Interviewer: The target is a DUF3558 domain-containing protein from Desulfobacteraceae: MSLYFSAMVSHFKFRFSLVIMLMAILAGCGNEQPKGAGLPDPVEACELLSKSVVESMIGGTVDEPHRTHNVDEDQKHWMSMCNYYSQEKGISIGITVIPHGRKVNGAEAFALYEAELKENLEGYQMEPVTGVGEYAGWEEGSKQLTIFQGPYMLILTAGSPEIAGNDALDLSKQLAGKVLPNLD

The starting minibinder is: MKYEVVSTMVFLGDDAILLIPSPDGVGAEVDVDTDDVDENGYLEVKVKDEKTNRTYLYILKKI

A model of the two together, with the target as the first chain:
Amino acid sequence: MSLYFSAMVSHFKFRFSLVIMLMAILAGCGNEQPKGAGLPDPVEACELLSKSVVESMIGGTVDEPHRTHNVDEDQKHWMSMCNYYSQEKGISIGITVIPHGRKVNGAEAFALYEAELKENLEGYQMEPVTGVGEYAGWEEGSKQLTIFQGPYMLILTAGSPEIAGNDALDLSKQLAGKVLPNLD
Amino acid sequence: MKYEVVSTMVFLGDDAILLIPSPDGVGAEVDVDTDDVDENGYLEVKVKDEKTNRTYLYILKKI
Repeated sequence: MSLYFSAMVSHFKFRFSLVIMLMAILAGCGNEQPKGAGLPDPVEACELLSKSVVESMIGGTVDEPHRTHNVDEDQKHWMSMCNYYSQEKGISIGITVIPHGRKVNGAEAFALYEAELKENLEGYQMEPVTGVGEYAGWEEGSKQLTIFQGPYMLILTAGSPEIAGNDALDLSKQLAGKVLPNLD
Repeated sequence: MKYEVVSTMVFLGDDAILLIPSPDGVGAEVDVDTDDVDENGYLEVKVKDEKTNRTYLYILKKI
């Protein structure tokens, strides 16, 4: 982890132009959409998980969030992210929302997603999490809770060098409880 | 200039729907040779790893 991160960071000395984020384009080619489910309208992740909810959940203050919102011109895919950082608590809280383009039932969609992760990331493994959305998995190494709910895929993180894995999972589940009711 | 890592993500697959946040780096201090931050002190950095052909996204907070 640290060696991999350090190598990546040394490449960030910006004497060069930023590399533009390249999203793989699935628009218009070969994907079967679920019956009765077009892509949902984009959501604003920071409105879905507000500053005040995050502050209440961690018992401390956060800075103004970093917001990323990408929608293709054709509106065939989108991504919304919201990241909070608490200098007081030393905690980062993040949420990412993406339409997953459901082609199969939610359990199969989750399994295909996990298989793709395992194929590309050595040692990646999710543990099933019950009672959170339609399907959820916890990846201990990244402290990432991935949730499938309706047409959405959500990724929640709660991170700090000082937070234990069980506490990070518990906090992420509590955040999911605040977010998921607002998706419908 | 000094930054704290808030979020680290990697995009896999064609549609970039696969994000892998890395909480292990949260609060880590890094040195980046730019001050082009937004009004809240954040810097968004995308890096393509030529060996893996993967794109990484870093969200940094200036300290």

All structures and outcomes here are computed predictions, with no experimental confirmation.

Would swapping G27M and Y42R into the binder make it bind better or worse?

Designer: Worse, by prediction. In strand 4, binder Y42 hydrogen-bonds to the target's E64 backbone and rests against P65 and H66, while binder G27, in strand 3, grazes target Y85. The variant cannot be placed reliably, and neither swap can be blamed separately.

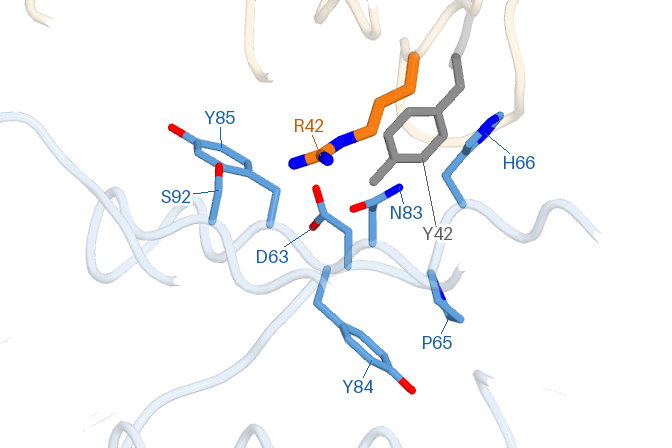
Binder swap Y42R, with the old side chain gray, the new one orange, and target residues including D63, P65 and H66 blue. In every panel, a dashed line is a polar contact in that particular model; the text follows the consensus of the predictions, so the two can differ.

Interviewer: Would I59V be a gain or a loss?

Designer: Neither is predicted. The binder moves somewhat, but valine in strand 5 still meets target H66, so isoleucine's extra carbon seems dispensable. The parent sequence changes only with a gain, so I59 stays.

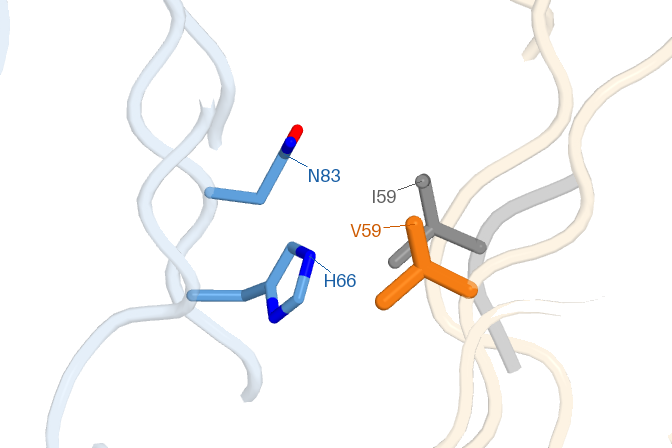
Binder swap I59V beside target H66 and N83.

Interviewer: What is the net effect of V26A?

Designer: None on predicted binding. This loop residue gives up target S92 and only brushes G159 and S160. Binder P21 loses target I155, and binder P23 loses target S142. The contacts don't explain why this costs nothing.

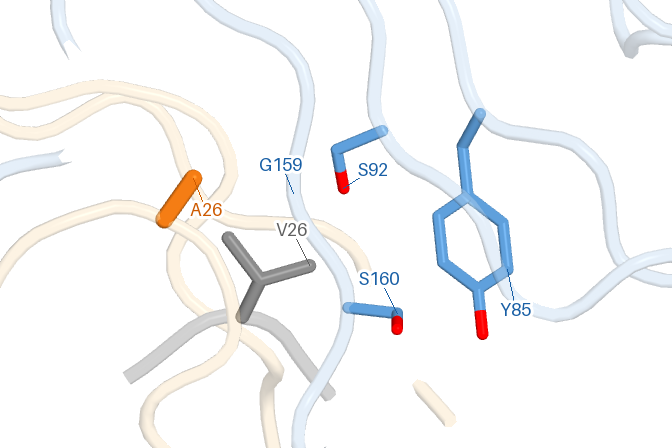
Binder swap V26A with target Y85, S92, G159 and S160.

Interviewer: Would E4R with V26I bind better or worse than the parent sequence?

Designer: Better in the model, so both carry forward. In strand 1, R4 still lies against target Y85, without glutamate's hydrogen bond. The larger I26 keeps target S92 and reaches G159, though binder P21 leaves target I155. Fuller packing may help, but the credit cannot be divided.

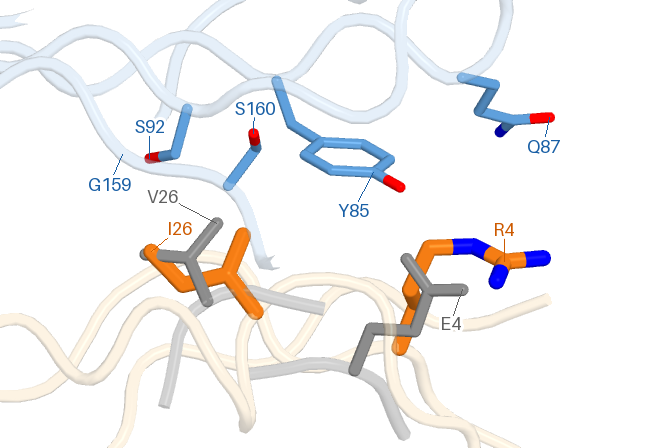
Binder swaps V26I and E4R with target Y85, Q87, S92, G159 and S160.

Interviewer: Is G27V a gain or a loss?

Designer: A predicted loss. Valine finds no lasting partner. Binder R4 gains a hydrogen bond to target Y85, but binder P23 loses target K143, and binder I26 loses target S92 and G159. Perhaps glycine's small size or backbone freedom lets the neighboring loop settle.

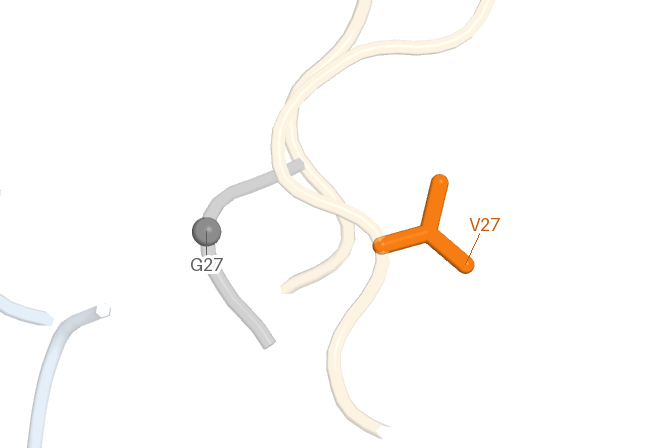
Binder swap G27V, with the old binder superimposed on the new pose.

Interviewer: What does I59M do overall?

Designer: It gives a net loss in computed binding. Methionine still contacts target H66, but the binder sits differently. Since valine is tolerated, this strand may prefer a side chain branched near the backbone to a long, flexible one.

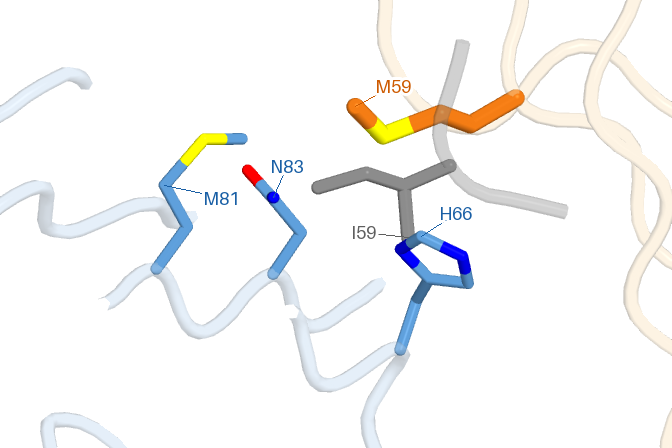
Binder swap I59M near target H66, M81 and N83.

Interviewer: Would L19T bind better or worse?

Designer: About the same, as modelled. In strand 2, L19 makes a backbone hydrogen bond to target Q144, whereas threonine only skims S142 and Q144. The binder's loop contacts with target K143 and G159 also go, without evident cost. L19 stays.

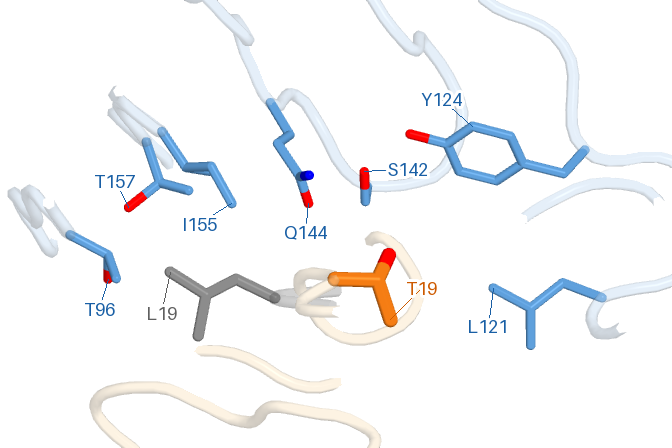
Binder swap L19T amid target T96, S142, Q144 and I155.

Interviewer: Is L19T together with P23H a gain or a loss?

Designer: Neither one, by prediction, so neither is kept. In the loop, H23 retains proline's contact with target K143, hydrogen-bonds to the S142 backbone and reaches G159 and S160. Binder S7 gains a hydrogen bond to target N83, but binder T19 makes only glancing contacts, and binder I26 loses target G159. New contacts do not guarantee improvement.

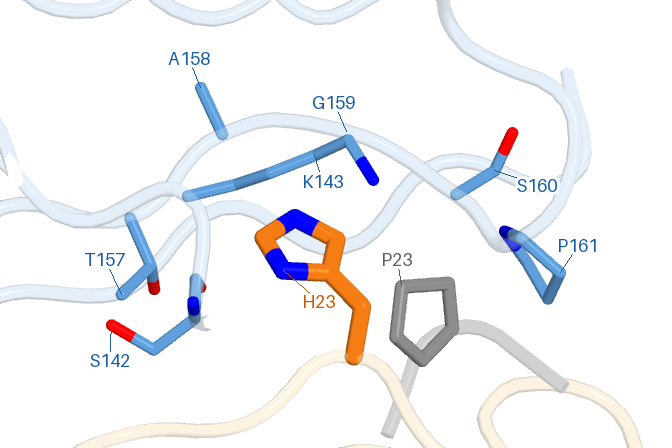
Binder swap P23H with target S142, K143, G159 and S160.

Interviewer: What is the net effect of E44Y?

Designer: A large loss in predicted binding. In strand 4, E44 hydrogen-bonds to target H66 and T68. With tyrosine, no trustworthy arrangement emerges. A bulky, neutral ring probably cannot replace a carboxylate that engages both polar partners.

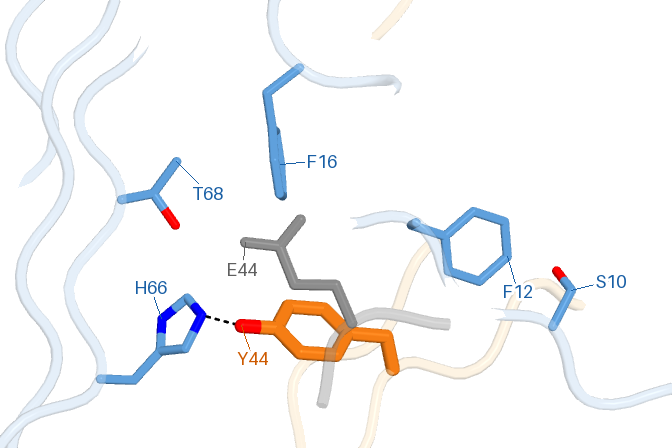
Binder swap E44Y with target F12, F16, H66 and T68.

Interviewer: Would Y42Q bind better or worse?

Designer: Far worse, the model says, leaving the binder's placement uncertain. This step isolates Y42, which hydrogen-bonds to the target's E64 backbone and covers E64, P65 and H66. Glutamine can also form hydrogen bonds, so tyrosine's reach and flat ring likely matter.

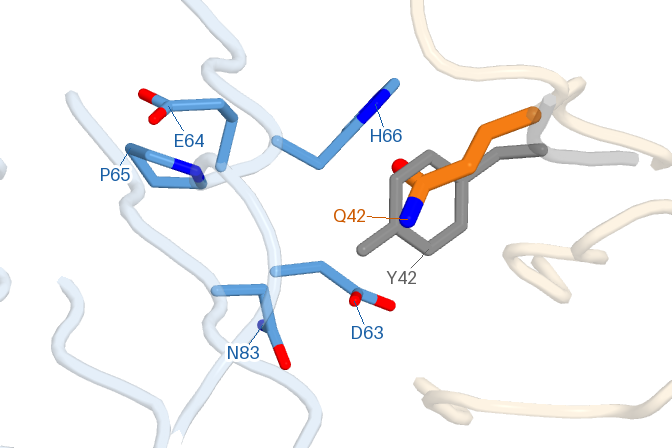
Binder swap Y42Q beside target E64, P65 and H66.

Interviewer: Would D15M with E44D be a gain or a loss?

Designer: A computed loss. Loop residue M15 gains target H77, but the shorter binder D44 hydrogen-bonds to target H66 without T68. Loop contacts with target K143 and S92 also disappear. Insufficient reach at 44 is plausible, though D15M could contribute.

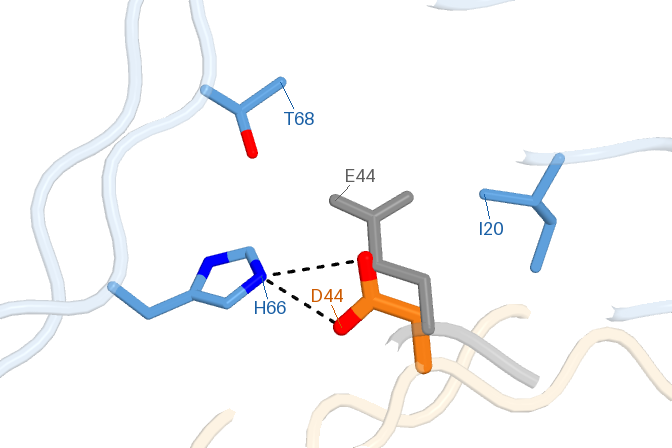
Binder swap E44D near target I20, H66 and T68.

Interviewer: What is the net effect of P23H alone?

Designer: A predicted gain, and it joins the parent sequence. Unlike proline, histidine can donate a hydrogen bond, and it makes one to the target's S142 backbone while touching K143 and G159. Binder S7 gains target N83, and binder I17 and L18 engage target Y113, although binder I26 leaves target G159. This suggests that L19T, harmless alone, cancels the benefit when the two are paired.

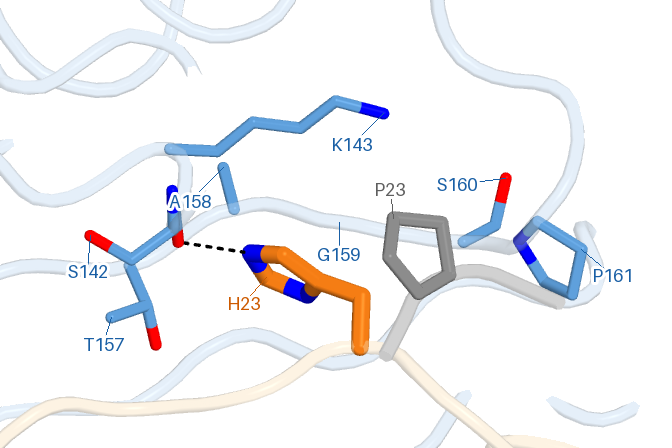
Binder swap P23H among target S142, K143, T157 and G159.

Interviewer: Would R4Q with D24Q bind better or worse?

Designer: It is expected to bind worse. Q4 keeps target Y85 and adds hydrogen bonds to G90 and S92, while binder loop residue Q24 newly meets target L3. However, the binder adopts a different placement, and these added contacts don't explain the decline.

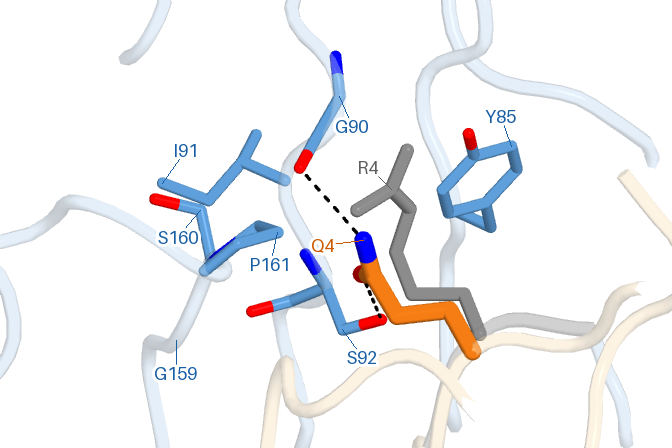
Binder swap R4Q with target Y85, G90 and S92, the old binder superimposed on the new pose.

Interviewer: Is M9E with L60F a gain or a loss?

Designer: A modelled loss. In strand 1, E9 still touches target M81, but a charge probably suits that oily neighbor poorly. In strand 5, binder F60 loses leucine's contact with target F5. Contacts with target N83, Y113 and Y124 also drop away. Either swap could be responsible.

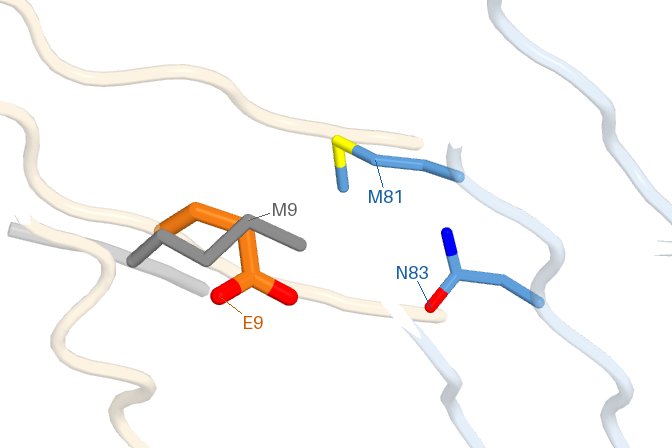
Binder swap M9E beside target M81 and N83.

Interviewer: Where do E29Y and V47L together leave binding?

Designer: At a net loss, by prediction. In strand 3, previously unengaged position 29 just grazes target M1. In strand 4, position 47 trades target M8 for F5. Binder L12, L18 and I20 lose target N120, E116 and Y124 respectively, which may account for the result without singling out either swap.

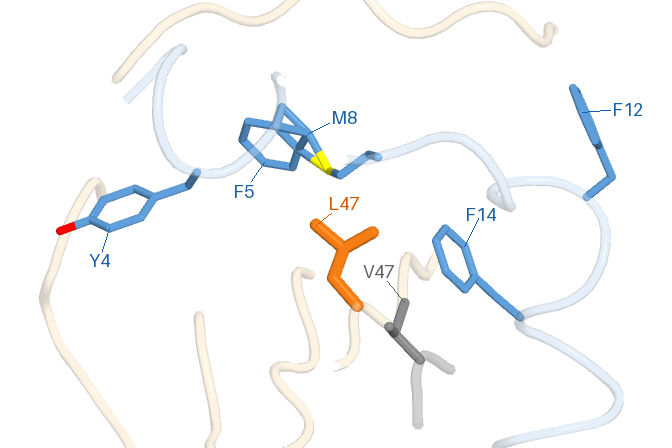
Binder swap V47L among target Y4, F5, M8, F12 and F14.

Interviewer: Would A16D with P21Y bind better or worse?

Designer: Better, as computed, and both are kept. In strand 2, Y21 preserves proline's contacts with target I155 and T157, reaches G94, hydrogen-bonds to T96 and makes a backbone hydrogen bond to Q144. Binder H23 gains hydrogen bonds to target T157 and the G159 backbone. Binder loop position 16, previously unengaged, only brushes target M79 and I98. Tyrosine's ring and hydroxyl seem suited to this partly polar sheet, but the step isolates neither swap.

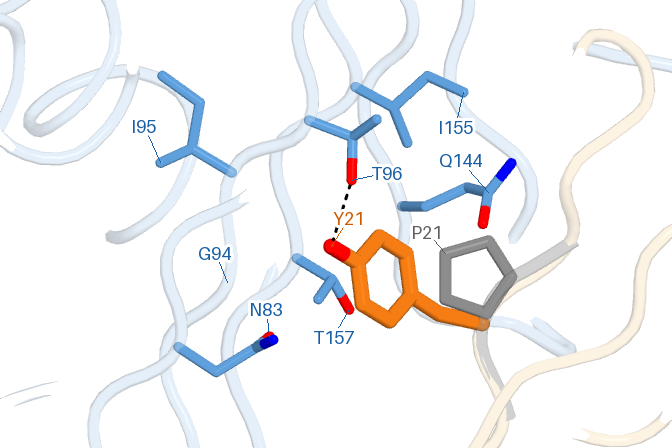
Binder swap P21Y with target G94, T96, Q144, I155 and T157.

Interviewer: Which design is best overall?

Designer: The one carrying E4R, A16D, P21Y, P23H and V26I. Its interface is confidently modelled, and it is predicted to bind far better than the start: MKYRVVSTMVFLGDDDILLIYSHDGIGAEVDVDTDDVDENGYLEVKVKDEKTNRTYLYILKKI

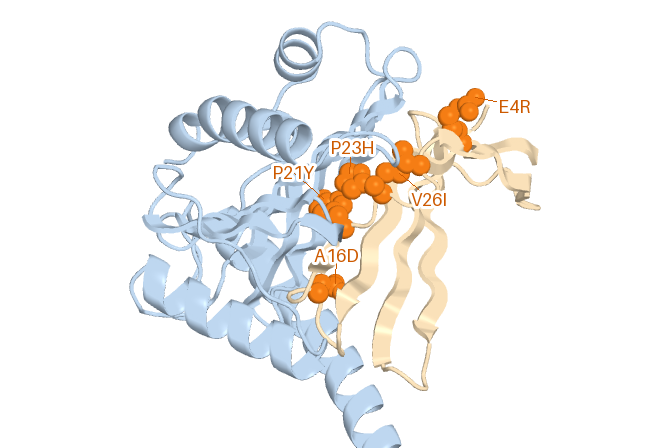
The final complex, with the target pale blue, the binder pale orange and side chains changed from the start as orange spheres.

Interviewer: What does this target want from a binder?

Designer: The predictions most clearly favor tyrosine at binder position 42, against target E64, P65 and H66, and glutamate at binder position 44, bridging target H66 and T68. They also favor binder H23, which hydrogen-bonds to the target backbone near S142, with hydrophobic binder L19 retained. Paired swaps give less direct support for an aromatic, hydrogen-bonding residue at binder position 21 and nonpolar ones at 9 and 26.

On the binder, they favor keeping glycine at 27 and isoleucine or valine at 59. They argue strongly against glutamine at 42 and tyrosine at 44, and also against valine at 27 and methionine at 59. Even a swap that looks neutral alone, such as L19T, can erase another's predicted gain.